Student: The target is a putative pterin-4-alpha-carbinolamine dehydratase from Pseudomonadota, and the site spans a helical patch and nearby strands and loops. The binder is a nanobody, numbered sequentially rather than by an antibody scheme.

Target sequence: MTTTTPSSMLPKKDWSRESRRALSPTEVVAQLGLLPGWRLAGDGADVAIEKSFTFANYHETMAFVNAVAFIAHVQDHHPDLSVHYGRCTVRLNTHDVGGISATDVECATRIDALLLLQAA

Starting nanobody: QVQLQESGGGLVQAGGSLRLSCAVSGISVSTHDMYWYRQAPGKQRELVAIITKGGRLYYADSAKGRFTISRDNTKNTVYLQMDNLKPEDTAVYYCNAFEKDPQYWGQGTQVTVSS

Backbone model:
């Protein structure tokens, strides 16, 4: 009988050392300036950043969705997704702080980086 | 047909004021988040101000305290009041509307601030 537990193949970001807070309105504007195509969405505690990604077909859309799921797992932070035949809308918010946090911005940055792989 | 038309730009001396207008048709300014962007020659477009459909105001650090975004729902128009203008504010200013895709853009209005 083997007793060895396999190590996780997908390590997760440890947020325990981060001070997570809602970004101020000025900080949100600064971060959106660095995130091409990301926009405000929602209101109040549900305020979020959002971007729609378009694709030629469902296979490409779902490949993107799976890549986003990988990022969400590694970041231990999961966006809301709206998935259609040729479009995926990604919405990021940090419910614990009632707004947009640096976690949302980091996830958005990593998701945008997926598009750079196709450009190569 | 959705149209956003900016106006109110021009040449102004440093320290002066301008009020930009974005007249909107085909959609309501009350149901969209309304943005002002600017783009100086040879630079990337930058976000200046947002008024959300819920009425919340967001400003870039460079605009905070000098610029005021506002909305008149009866005229379906968004404004950017720009006070204490500086040469660094010289740019083409664009109005943008977003609720969900597609987003809508105006043609831009030139603001030139001379020293």
């Amino acid at each position: 009988m083997t007793t060895t537990t396999p190590s996780s193949m997908l390590p997760k970001k440890d947020w325990s050392r981060e001070s997570r807070r809602a970004l101020s309105p000025t900080e949100v504007v600064a971060q959106l300036g660095l995130l091409p195509g990301w926009r405000l969405a929602g209101d109040g505690a549900d305020v979020a950043i959002e971007k729609s990604f378009t694709f030629a077909n469902y296979h490409e859309t779902m490949a993107f969705v799976n890549a986003v799921a990988f990022i969400a797992h590694v970041q231990d932070h999961h966006p809301d997704l709206s998935v259609h035949y040729g479009r995926c809308t990604v919405r990021l918010n940090t419910h614990d702080v009632g707004g947009i946090s640096a976690t949302d911005v980091e996830c958005a940055t990593r998701i945008d980086a997926l598009l750079l792989l196709q450009a190569a | 047909q959705v149209q956003l038309q900016e106006s109110g730009g021009g040449l102004v001396q440093a320290g002066g004021s301008l009020r930009l207008s974005c007249a909107v048709s085909g959609i309501s300014v009350s149901t969209h988040d309304m943005y002002w962007y600017r783009q100086a020659p040879g630079k990337q477009r930058e976000l200046v101000a947002i008024i959300t459909k819920g009425g919340r105001l967001y400003y870039a650090d460079s605009a905070k305290g000098r610029f005021t975004i506002s909305r008149d729902n009866t005229k379906n128009t968004v404004y950017l009041q720009m006070d204490n203008l500086k040469p660094e504010d010289t740019a083409v200013y664009y109005c943008n509307a977003f609720e969900k895709d597609p987003q809508y853009w105006g043609q831009g209005t030139q603001v030139t601030v001379s020293s």

How do they meet?

Tutor: The nanobody's framework and CDR2 lie against the helical patch, while CDR1 and CDR3 meet the strand carrying target R39 and L40. Every structure and binding effect we discuss is computed rather than measured. Each mutant is made from, and compared with, the best design so far, called the parent sequence.

Student: Binder Y58, in CDR2, rests against target P25, V28, V29 and L40. What does Y58E do?

Tutor: It is predicted to be strongly deleterious, and no reliable binding arrangement emerges. Those target residues form a hydrophobic patch, which probably suits a broad aromatic ring far better than a charged group that prefers water.

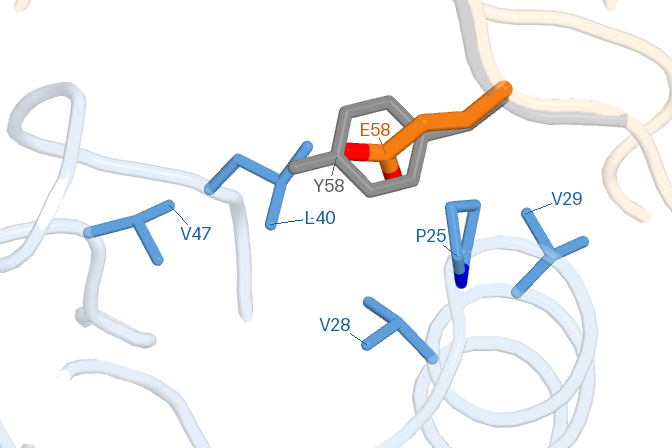
Y58E is overlaid on the parent pose near target P25, V28, V29, L40 and V47, with the old side chain gray, the new one orange and target residues blue. In every panel, a dashed line is a polar contact in that particular model; the text counts only contacts that most of the models share.

Student: What about F98Q? That CDR3 phenylalanine lies against target R39.

Tutor: This mutant comes out behind in the prediction. Glutamine still touches R39, but the flat ring may offer arginine a better surface than a flexible amide does.

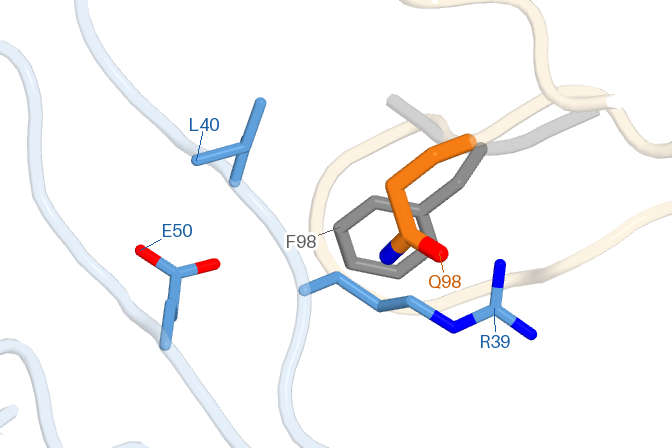
F98Q is shown with target R39, L40 and E50.

Student: Binder T52 grazes target L40, and binder N96 grazes target R39. How do T52V and N96A fare together?

Tutor: They are predicted to be very harmful, leaving the nanobody without a dependable placement. Both remove polar groups, but such light contacts do not explain the loss, and neither edit is isolated.

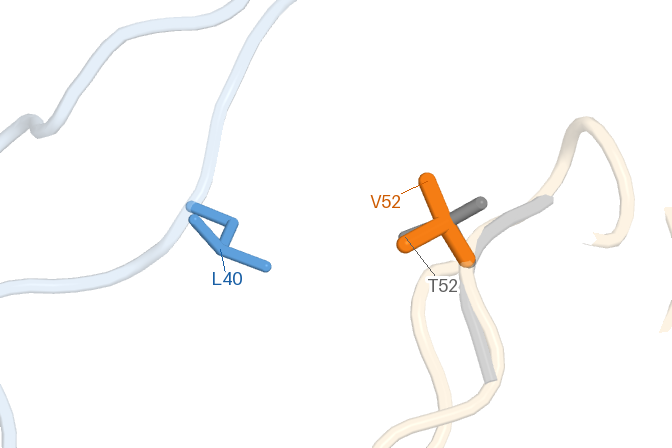
T52V is overlaid on the parent pose beside target L40.

Student: And I50K with F98Y? Binder I50 sits against target L40, and F98 against target R39.

Tutor: That is expected to be a much weaker binder, with no trustworthy pose. A lysine charge beside hydrophobic L40 is a plausible cause, although the added tyrosine hydroxyl could contribute.

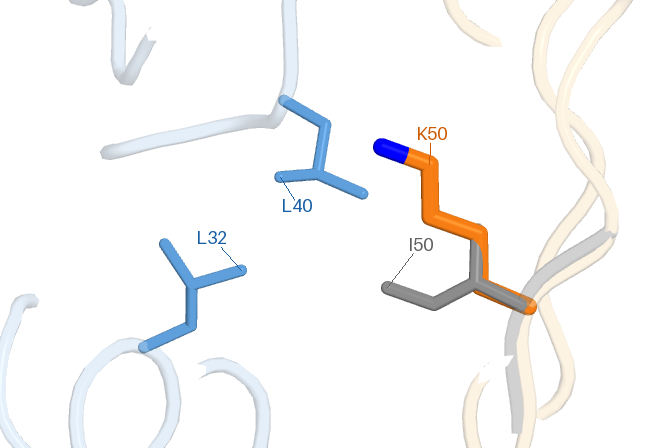
I50K is overlaid on the parent pose near target L32 and L40.

Student: Binder D33, in CDR1, just reaches target L40, while binder Q103 hydrogen-bonds to target R39. What happens with D33W and Q103R?

Tutor: The pair comes out far behind in the prediction, and its contacts cannot be assigned. Arginine would put a like charge near R39, and tryptophan may be too bulky. Either could be responsible.

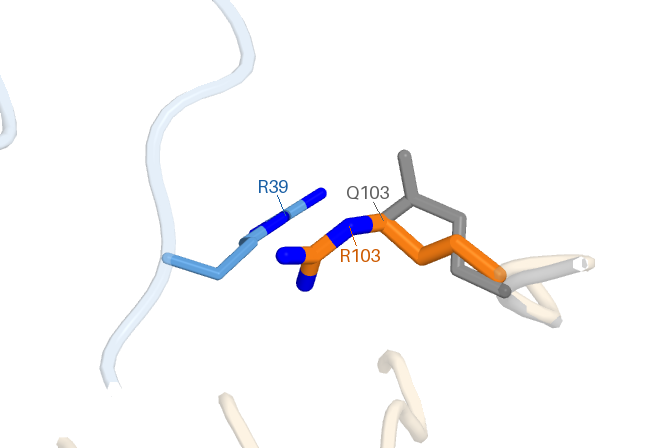
Q103R is overlaid on the parent pose beside target R39.

Student: P102, in CDR3, has no lasting contact with the target. What does P102E do?

Tutor: It is predicted to be highly deleterious, with no convincing complex. Direct contacts offer no explanation. The added negative charge or a change in loop shape might matter.

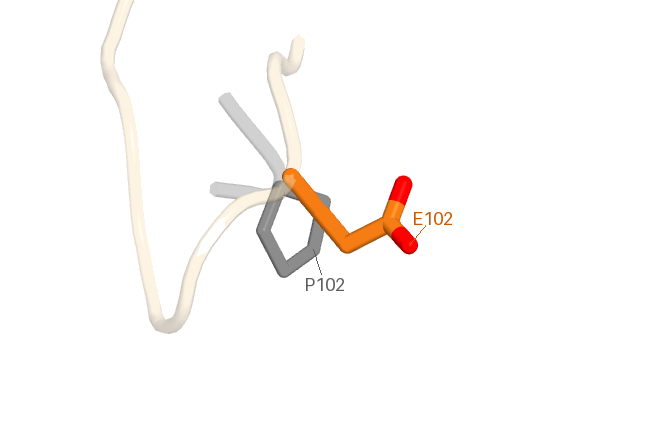
P102E is overlaid on the parent pose, with no target residue close enough to draw.

Student: How about I50L with F98E, at the positions touching target L40 and R39, respectively?

Tutor: A much weaker binder is expected, and its placement is uncertain. Glutamate might seem a natural partner for R39, but it sacrifices the ring, while leucine branches differently from isoleucine and may fit L40 less well. Their effects cannot be separated.

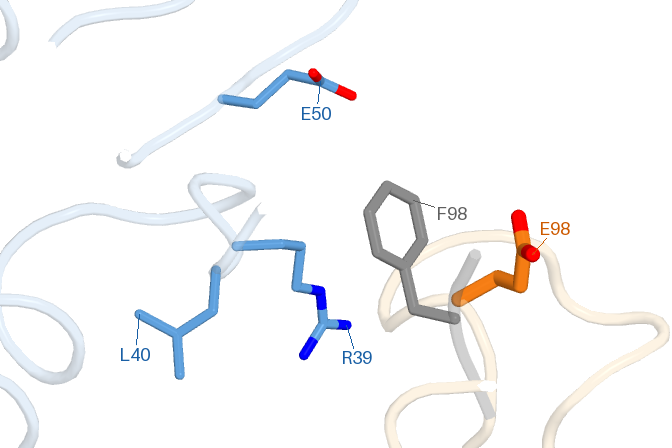
F98E, from the mutant also carrying I50L, is overlaid on the parent pose near target R39, L40 and E50.

Student: Suppose F98E, facing target R39, comes instead with T52M, where threonine brushes target L40?

Tutor: This too is predicted to be very harmful, with no settled pose. Suspicion falls on the shared F98E, but it never appears alone, and the longer methionine could cause its own crowding.

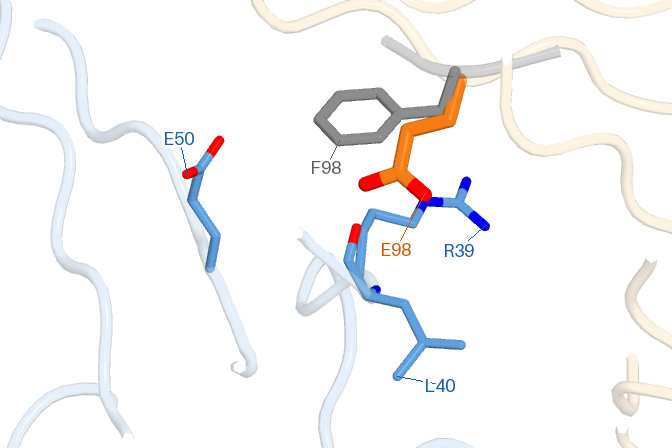
F98E, from the mutant also carrying T52M, is overlaid on the parent pose near target R39, L40 and E50.

Student: Binder Y35 leans on target R39 and hydrogen-bonds to the backbone of target L40, a residue that binder D33 only grazes. What of D33F with Y35I?

Tutor: In the prediction they come out far behind, without a credible bound arrangement. Isoleucine cannot make tyrosine's hydrogen bond. Alternatively, a large ring at position 33 may fit poorly, as the mutant containing D33W also suggests.

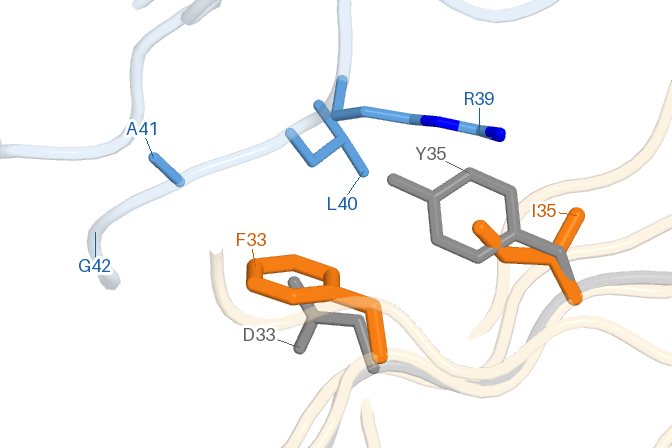
D33F and Y35I are overlaid on the parent pose near target R39, L40, A41 and G42.

Student: So the parent sequence is still the starting one. What about T31N and D33N? Binder T31 has no persistent contact, and D33 has that light touch on target L40.

Tutor: Together they are predicted to be beneficial, and both enter the parent sequence. N31 makes no steady contact, but N33 hydrogen-bonds to the backbone of target G42, and binder T52 gains a hydrogen bond to target D43. Asparagine can donate hydrogen bonds and removes a negative charge near this acidic loop, which may explain the gain, though T31N could contribute.

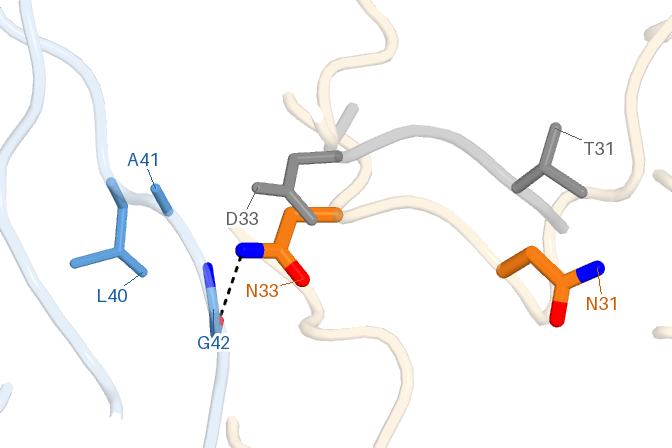
D33N and T31N are shown with target L40, A41 and G42.

Student: Binder Y35 now lies against target R39 and L40, keeping its backbone hydrogen bond, and binder R56 rests on target G44. What do Y35F and R56L do?

Tutor: They are predicted to be severely deleterious, and the binding geometry is unresolved. Phenylalanine may cover the L40 backbone without satisfying it with a hydroxyl. Replacing a charged arginine with leucine could also be costly.

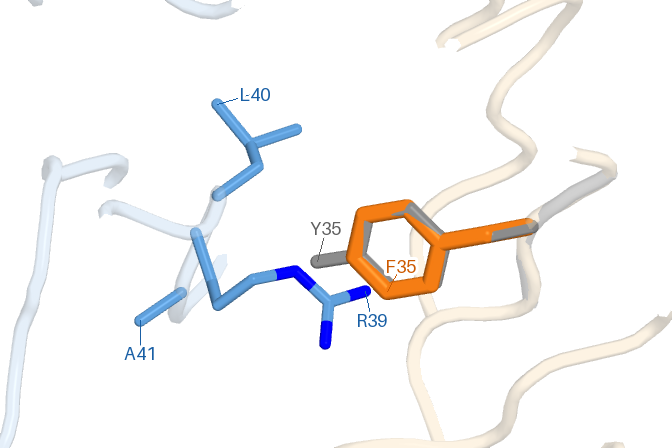
Y35F is overlaid on the parent pose near target R39, L40 and A41.

Student: And R56K alone, at that contact with target G44?

Tutor: It is predicted to be neutral and is not carried forward. Lysine brushes target P25 and D43, while a hydrogen bond from binder Y37 to target R39 disappears. Another long, positive side chain seems an adequate substitute.

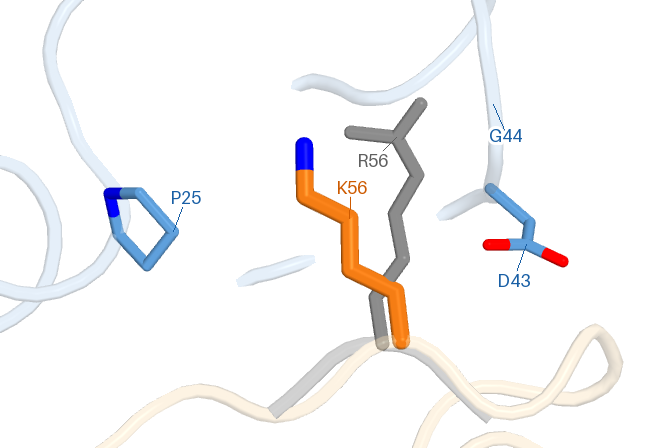
R56K is shown with target P25, D43 and G44.

Student: Binder K53 lightly touches target D43, and binder N96 now hydrogen-bonds to target R39. How do K53S and N96K fare?

Tutor: The mutant is expected to be a far weaker binder, with no reliable fit. K53S removes a positive charge near D43, and N96K puts one near R39. Either change could be electrostatically unfavorable.

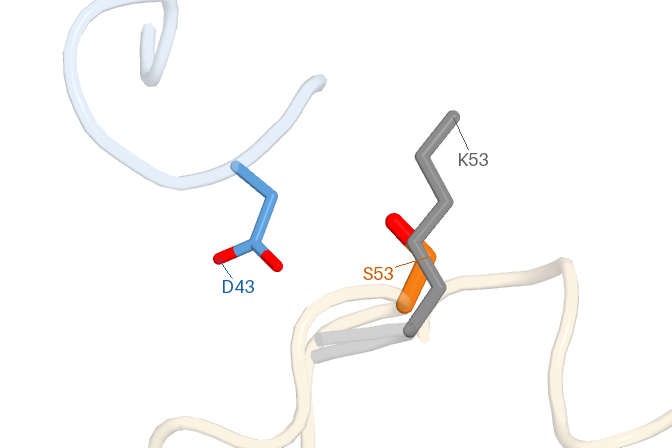
K53S is overlaid on the parent pose beside target D43.

Student: What about Y35I with F98G? Binder Y35 contacts target R39 and L40, and F98 lies against target R39 and E50.

Tutor: The combination is predicted to be harmless but no improvement, so the parent sequence stays. I35 has no steady contact, the backbone of G98 hydrogen-bonds to R39, and binder E99 gains a hydrogen bond to the backbone of target G42. Glycine may let CDR3 rearrange and compensate. Y35I fares very differently alongside D33F, so context matters.

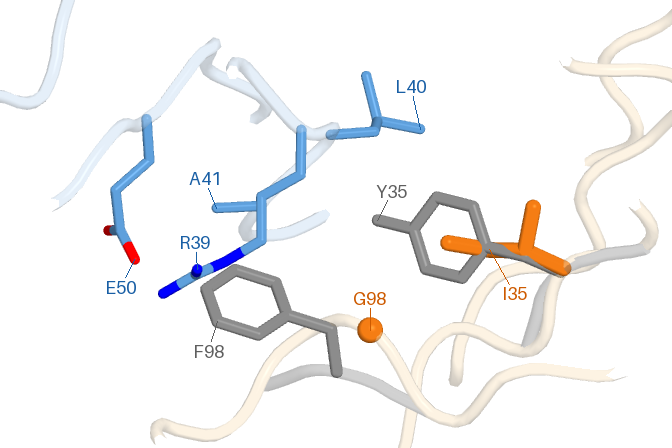
F98G and Y35I are shown with target R39, L40, A41 and E50.

Student: Binder G55 grazes target D43, and Y58 still covers target P25, V28, V29 and L40. What happens with G55D and Y58L?

Tutor: They are predicted to be harmful. Leucine keeps P25 and V28 but loses V29 and L40, suggesting that size matters here as well as hydrophobicity. D55 still grazes D43, so repulsion between the acids may share the blame.

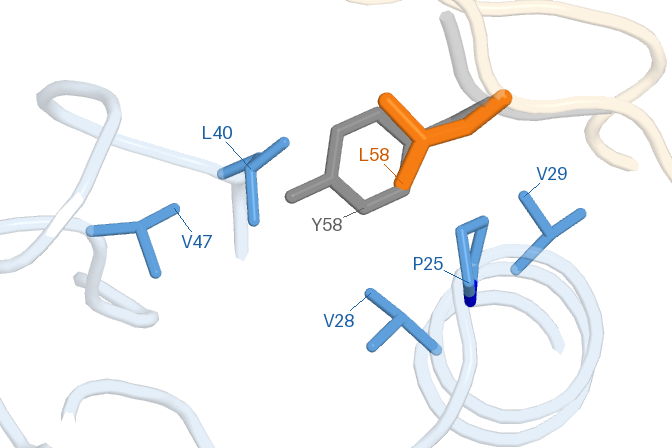
Y58L is shown with target P25, V28, V29, L40 and V47.

Student: The backbone of binder G54 hydrogen-bonds to target D43. What does G54S do?

Tutor: It comes out ahead in the prediction and joins the parent sequence. Serine keeps the backbone bond and adds a side-chain hydrogen bond to D43, probably securing CDR2 against that loop. Contacts around target R39 also shift: binder D101 gains a salt bridge to it, Y35 no longer lies against it, and Y37 and Q103 lose their hydrogen bonds to it.

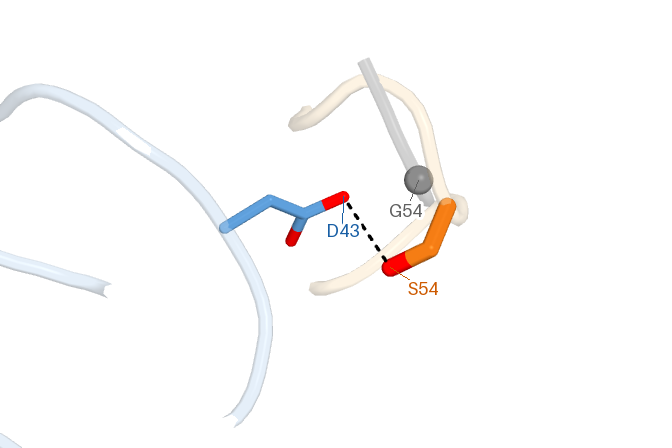
G54S is shown with target D43.

Student: Neither binder V29, in CDR1, nor P102 touches the target consistently. What about V29I with P102R?

Tutor: The pair is predicted to be helpful, and both edits are kept. Neither new residue makes steady contact. Binder N33 switches its hydrogen bond from the backbone of target G42 to that of L40, binder L47 gains contact with target L32 and G33, and binder T52 loses its contacts with target D43. The benefit may be indirect, and neither edit can take sole credit. Proline is evidently dispensable here, so the trouble with P102E may lie with glutamate itself.

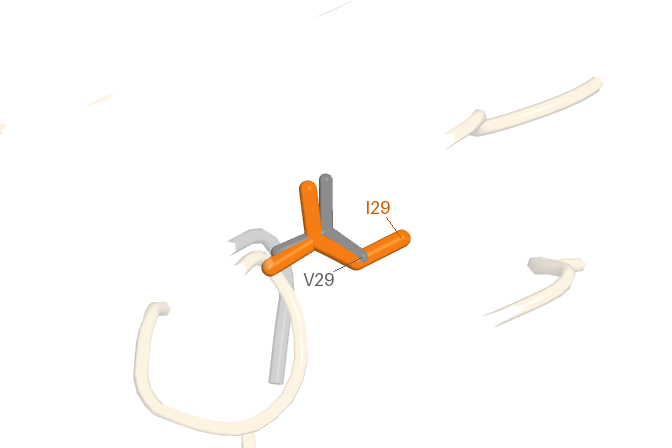
V29I is shown with the earlier binder overlaid on the new pose and no target residue close enough to draw.

Student: Which design is best overall?

Tutor: The one carrying V29I, T31N, D33N, G54S and P102R. It comes out far ahead of the start in the prediction, with a confidently modelled interface.

Final nanobody: QVQLQESGGGLVQAGGSLRLSCAVSGISISNHNMYWYRQAPGKQRELVAIITKSGRLYYADSAKGRFTISRDNTKNTVYLQMDNLKPEDTAVYYCNAFEKDRQYWGQGTQVTVSS

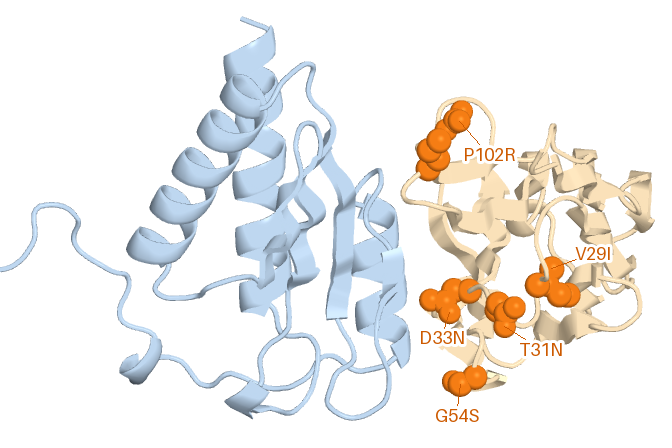
The final complex has the target in pale blue, the binder in pale orange and side chains that differ from the start as orange spheres.

Student: What does this target want from a binder?

Tutor: The predictions favor hydrophobic cover for the helical patch and the neighboring strand. The broad ring of binder Y58 spans target P25, V28, V29 and L40, binder L47 meets target V29, L32 and G33, and binder I50 rests on target L40.

Around that core, they favor well-matched polar groups. Binder N33 and Y35 hydrogen-bond to the backbone of target L40, and the small hydroxyl of binder S54 pairs with target D43. Acidic binder D101 forms salt bridges with target R39 and R87 and hydrogen-bonds to target S52. Binder F98 lays its ring against target G37 and R39, although the rings at 35 and 98 can be traded together for isoleucine and glycine without predicted loss.

On the binder, the predictions argue against glutamate at 58 or 102 and glutamine at 98. Less certainly, because the edits come in pairs, they disfavor large rings at 33, lysine at 50, glutamate at 98, and positive charges at 96 or 103, close to target R39.